Mutating a nanobody against a DUF2917 domain-containing protein

The target was a DUF2917 domain-containing protein from Micrococcaceae.

Target sequence: MFTRQIHPGSARKPARPEPVPNWCTLSKADQIEIQQQGKTIATGRVDILALDGSMLWIHRDTGNGRALFLRSDGVTVYRRPKTGATT

Starting nanobody, numbered sequentially along the chain: EVQLVESGGGLVQPGGSLRLSCTASGMTSSNYAMGWYRQAPGNQRELAATIYDSSSIYYADSVKGRFTISRDKNTVYLQMNSLKPEDTAVYYCHLLDIENGIITAEYWGQGTQVTVSS

Every structure and every change in binding came from a computational model, and none was measured.

1. With Tyr58Asn, the nanobody was predicted to bind far more loosely than the starting design, which remained the baseline. Tyr58, in CDR2, had rested against the target's Leu68 and Leu70 and hydrogen-bonded to its Asp73. Asparagine is probably too short to do both jobs, although this candidate could not be placed reliably on the target.

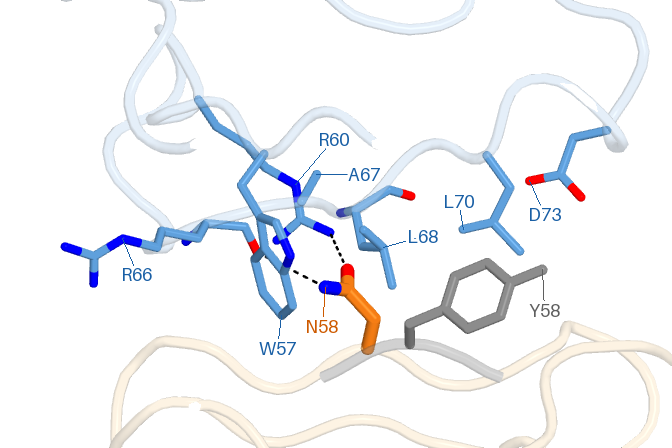
Tyr58Asn, with the old side chain in gray, the new one in orange, and target residues including Leu68, Leu70 and Asp73 in blue. Each close-up shows one of several predicted models, with close polar atoms joined by dashes; the description keeps to bonds found in a majority of the models.

2. The candidate combining Tyr52Phe and Ile103Asp bound less strongly than the baseline in the model. In CDR2, residue 52 traded target Ile48 for Trp57. In CDR3, Ile103 had covered target Ile48, Leu49, Ala50 and Met55, whereas aspartate found no stable contact. A salt bridge and several backbone hydrogen bonds also went. A charge plausibly suited that greasy patch poorly, but the two mutations were not separated.

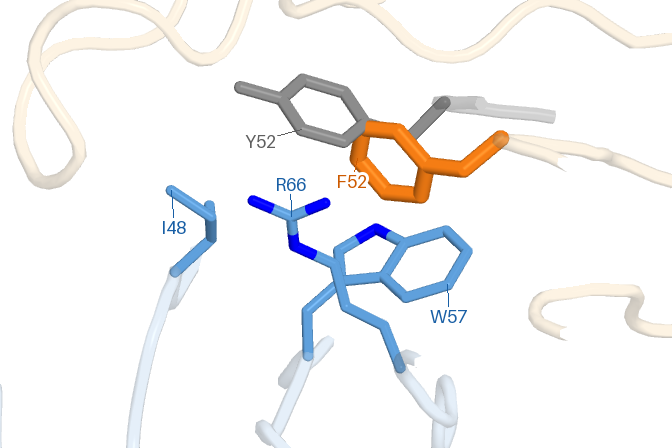
Tyr52Phe beside target Ile48, Trp57 and Arg66.

3. Gly101Glu was tried, and predicted binding dropped. This CDR3 residue kept its backbone hydrogen bond to target Leu49. The glutamate formed a salt bridge with target Lys28 but also lay near target Asp47, so repulsion may have outweighed attraction. Elsewhere, the binder's Tyr58 lost contact with target Leu70.

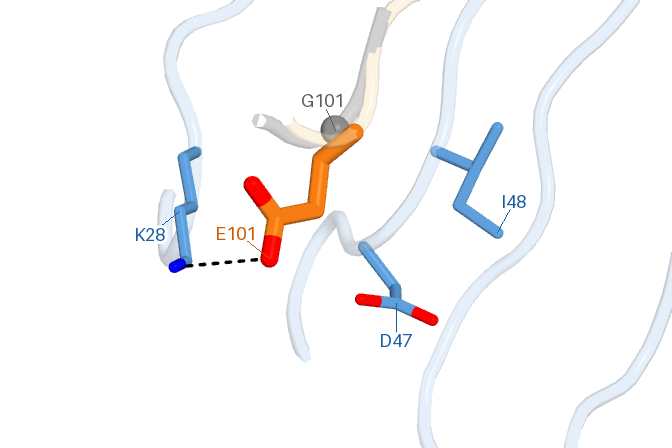
Gly101Glu with target Lys28, Asp47 and Ile48.

4. When Tyr52Ile was made, the nanobody was predicted to bind better, and this became the baseline. Residue 52 stayed against target Arg66 and exchanged target Ile48 for Trp57. Phenylalanine had made the same exchange, so any special merit of isoleucine may lie in how its compact, branched shape meets the indole ring.

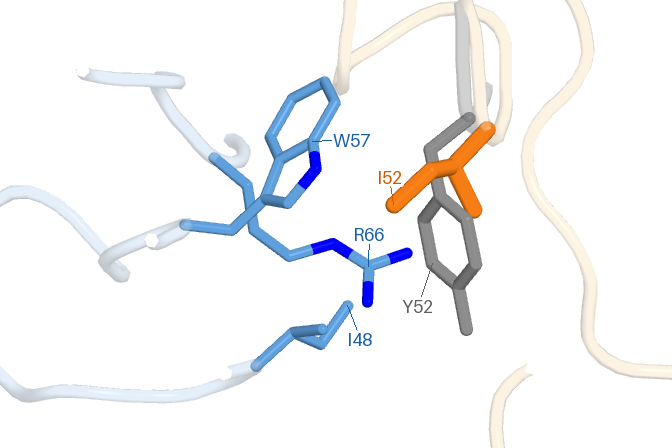
Tyr52Ile among target Ile48, Trp57 and Arg66.

5. The computed affinity of Ser55Asp with Leu96Gln came out ahead, and both were carried forward. In CDR2, residue 55 kept its backbone hydrogen bond to target Arg66. In CDR3, Leu96 had leaned on target Met55, which glutamine only grazed. These contacts did not explain the gain, and this candidate alone could not assign it to either mutation.

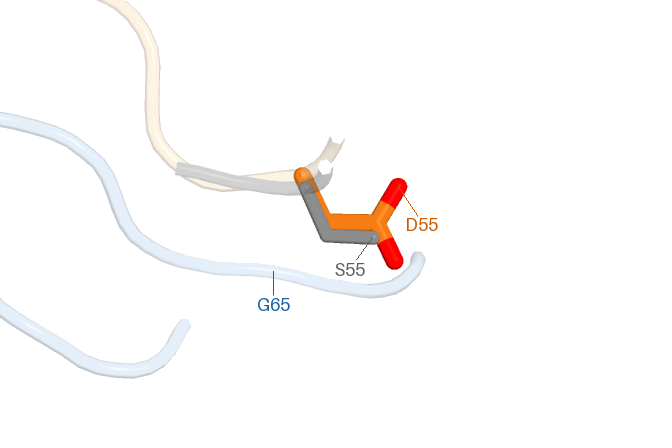
Ser55Asp next to target Gly65.

6. I'd call Tyr58Gln with Gly101Pro a heavy loss for predicted binding. No trustworthy arrangement of the complex emerged. Glutamine removed the ring that had met target Leu68 and Leu70, while proline, which lacks an amide hydrogen, may have disrupted backbone pairing with target Leu49. Either could have done the damage.

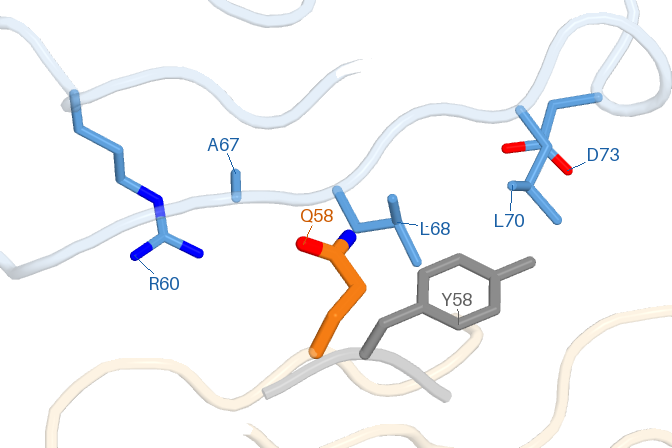
Tyr58Gln with target residues including Leu68, Leu70 and Asp73.

7. As for Tyr58Met, the modelled nanobody held the target far more loosely than the baseline did. Methionine still touched target Leu68 but lost Leu70 and the hydrogen bond to Asp73, though the binder's Gln96 now met target Met55. Hydrophobic character alone seemed a poor substitute for a ring tipped with a hydroxyl.

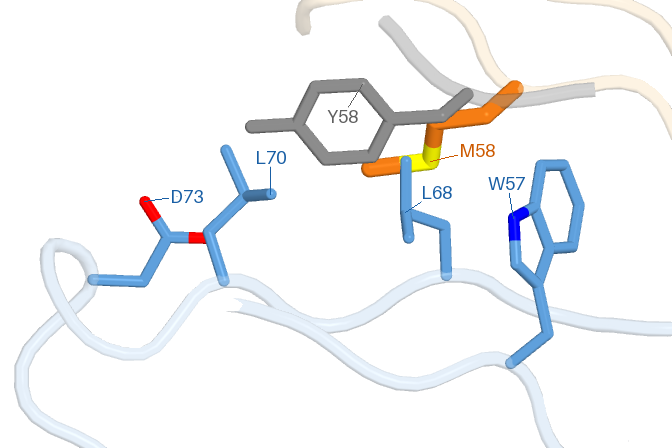
Tyr58Met near target Trp57, Leu68, Leu70 and Asp73.

8. Assessed together, Ile52Tyr and Ser56Asn gave much weaker predicted binding than the baseline. Ile52 and its CDR2 neighbour Ser56 had both contacted target Trp57 and Arg66, with the serine also hydrogen-bonding to that arginine. The new complex was too uncertain to interpret. One mutation reversed an earlier gain, and the other may have crowded a tight site.

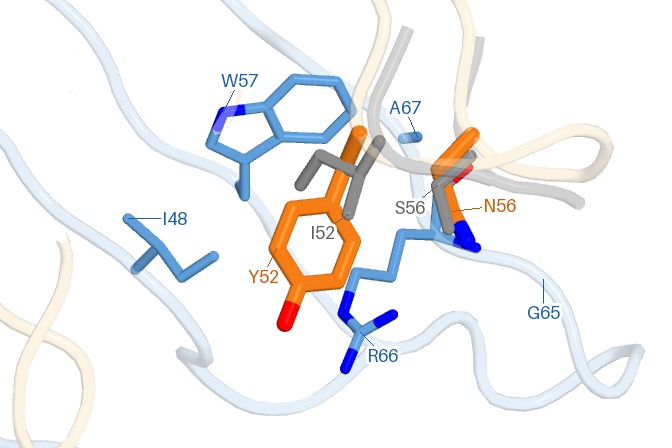
Ile52Tyr and Ser56Asn with target residues including Ile48, Trp57 and Arg66.

9. Asp55Ser was tried, and binding held about steady in the model, so the baseline kept Asp55. Both residues made the same backbone hydrogen bond to target Arg66, which needs no particular side chain. Because this reversal left the binder's Gln96 in place, it pointed to Leu96Gln as the likely source of the fifth candidate's gain.

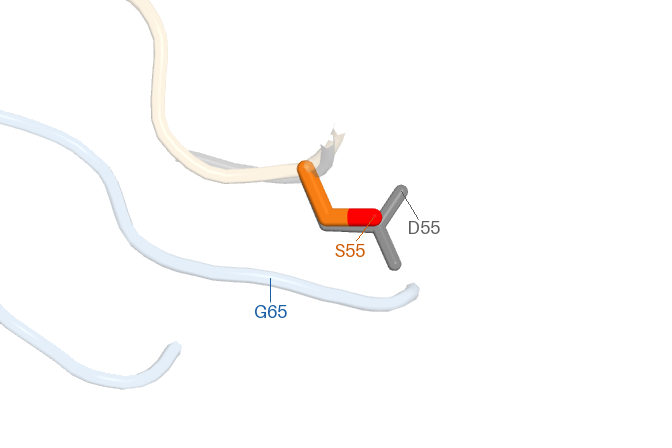
Asp55Ser next to target Gly65.

10. When Ile57Trp was made in CDR2, the nanobody was predicted to bind about equally well, and Ile57 stayed. Old and new residues alike only brushed the target's Trp57 and Arg66. Extra aromatic surface apparently offered little at a position so loosely engaged.

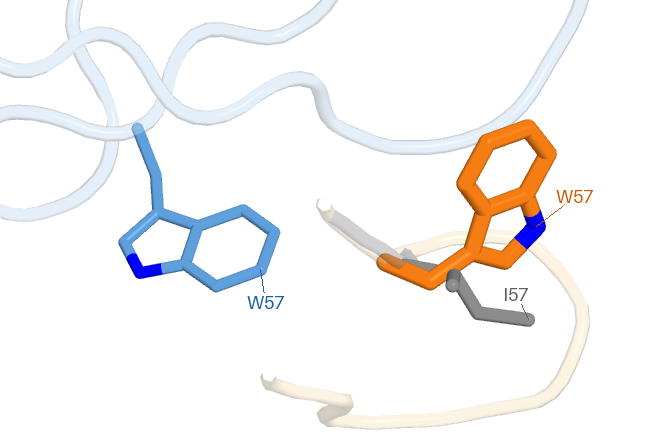
The binder's Ile57Trp beside the target's own Trp57.

11. The predicted affinity of Ser56Thr came out far behind the baseline. Threonine preserved the contacts with target Trp57 and Arg66, including the hydrogen bond. Its neighbours changed instead: the binder's Ile52 lost its packing against that arginine, and Asp55 lost its backbone bond to it. One added methyl group seemed enough to displace the loop.

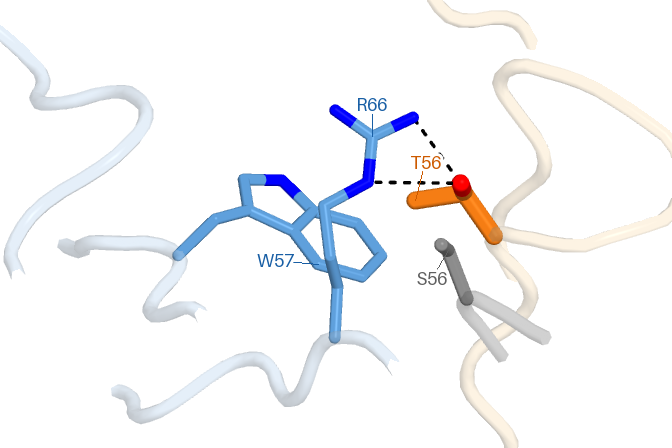
Ser56Thr with target Trp57 and Arg66.

12. I'd count Ile57Val with Tyr58Gly as a loss for modelled binding. Valine remained as peripheral as isoleucine had been. Glycine gave up target Leu70 and Asp73 and merely skimmed target Trp57 and Leu68. The missing tyrosine was the likelier cause, though the pair did not isolate it.

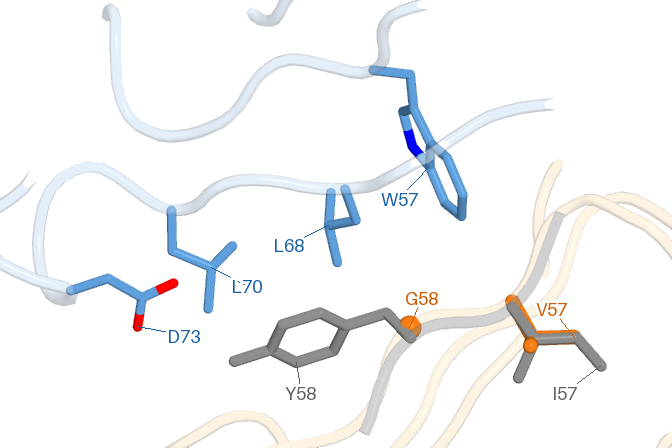
Ile57Val and Tyr58Gly near target Trp57, Leu68, Leu70 and Asp73.

13. With Ile103Met, the nanobody was predicted to bind more tightly, and the mutation joined the baseline. Methionine covered the same target residues, Ile48, Leu49, Ala50 and Met55, and kept the backbone bond to Leu49. With the partners unchanged, one can only infer that its longer, flexible side chain fitted this hydrophobic patch more closely.

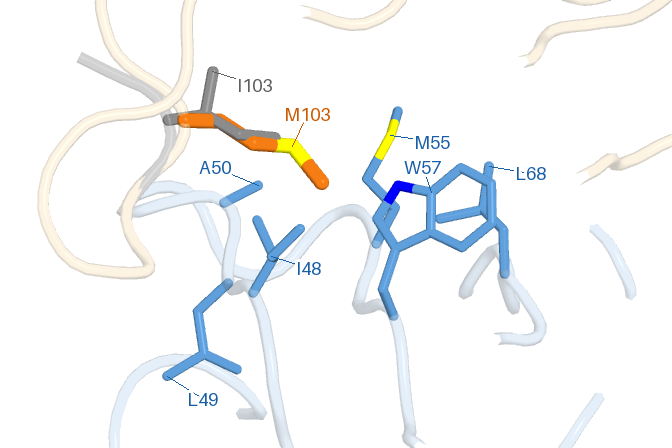
Ile103Met with target residues including Ile48, Leu49, Ala50 and Met55.

14. The Tyr58Ser candidate was computed to bind less strongly than the baseline. Serine touched target Leu68 and hydrogen-bonded to its backbone, but reached neither Leu70 nor Asp73. The interface also shifted: among other changes, the binder's Gln96 gained a hydrogen bond to target Trp57, while Met103 lost packing against target Ile48 and Leu49. The new contacts apparently fell short of replacing the old.

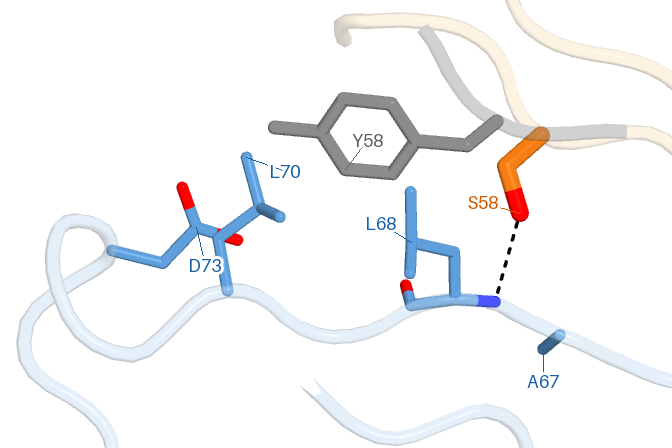
Tyr58Ser beside target Ala67, Leu68, Leu70 and Asp73.

15. Ile52Val and Gly101Val were tried together, and predicted binding fell steeply. Val101 kept the backbone bond to target Leu49 and touched Lys28. The shorter Val52 retained target Trp57 but lost Arg66, which also lost its salt bridge to the binder's Asp53 and its backbone bond to Asp55. Despite new hydrogen bonds nearby, this looser hold on the arginine may explain the result, whichever mutation caused it.

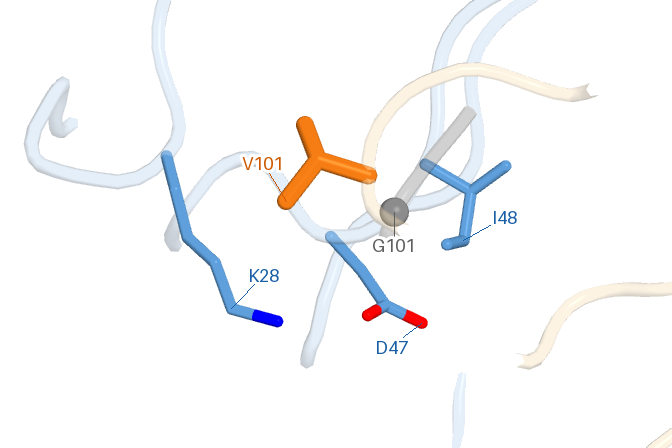
Gly101Val with target Lys28, Asp47 and Ile48.

16. When Ile98Leu was made in CDR3, the nanobody was expected to bind worse. Either isomer lay against target Ile48, yet CDR2 rearranged. The binder's Asp53 lost its salt bridge to target Arg66, Asp55 moved its backbone bond to target Arg60, and Ser56 left target Trp57. A change in branching may have altered how the whole nanobody sat.

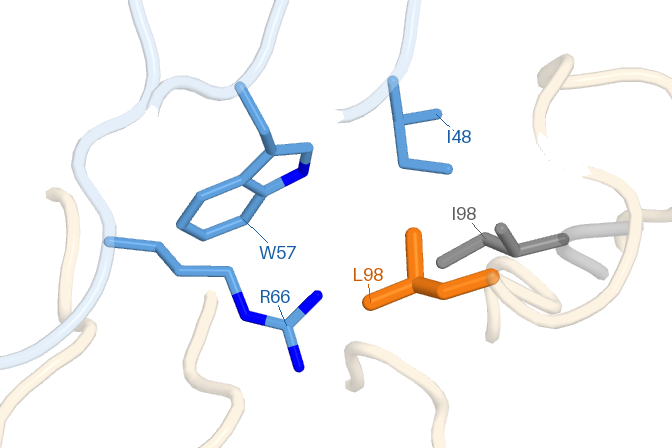
Ile98Leu with target Ile48, Trp57 and Arg66.

17. The modelled affinity of Tyr58Glu with Ile102Leu came out far behind the baseline. In CDR3, residue 102 stayed against target Leu51. Glutamate made a salt bridge to target Arg60, bonded to the backbone of Leu68 and touched Trp57, Ala67 and Leu68, but abandoned Leu70 and Asp73. That matched the other losses of Tyr58, although a cost from Leu102 could not be excluded.

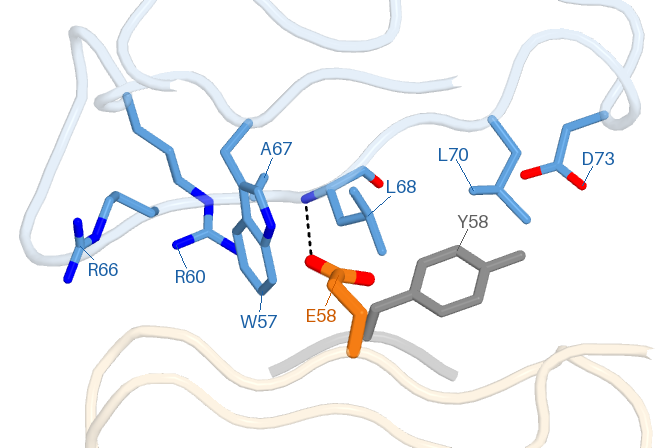
Tyr58Glu with target residues including Arg60, Leu68, Leu70 and Asp73.

The best design was the thirteenth candidate, carrying Tyr52Ile, Ser55Asp, Leu96Gln and Ile103Met. It was predicted to bind far better than the start, with a confidently modelled interface.

Final sequence: EVQLVESGGGLVQPGGSLRLSCTASGMTSSNYAMGWYRQAPGNQRELAATIIDSDSIYYADSVKGRFTISRDKNTVYLQMNSLKPEDTAVYYCHLQDIENGIMTAEYWGQGTQVTVSS

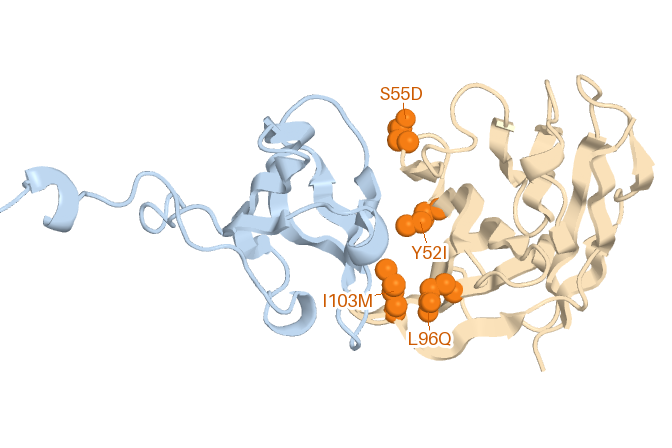
The final complex, with the target in pale blue, the binder in pale orange and the side chains that differ from the start as orange spheres.

The predictions favored a binder that held this target with both CDR2 and CDR3. In CDR2, they favored tyrosine at 58, spanning target Leu68, Leu70 and Asp73; every candidate that replaced it fell behind. Around target Trp57 and Arg66, they preferred isoleucine at 52 and a small serine at 56, with the Asp53 salt bridge and the backbone bond from residue 55 intact. Binder positions 55 and 57 tolerated the single swaps tried.

In CDR3, the predictions favored methionine at 103 on the hydrophobic patch, isoleucine at 98 against target Ile48, glycine at 101 pairing with the backbone of target Leu49, and probably glutamine at 96. They argued against added bulk at binder positions 56 and 101, against negative charge at 101 and probably 103, and against even conservative swaps that loosened the hold on target Arg66.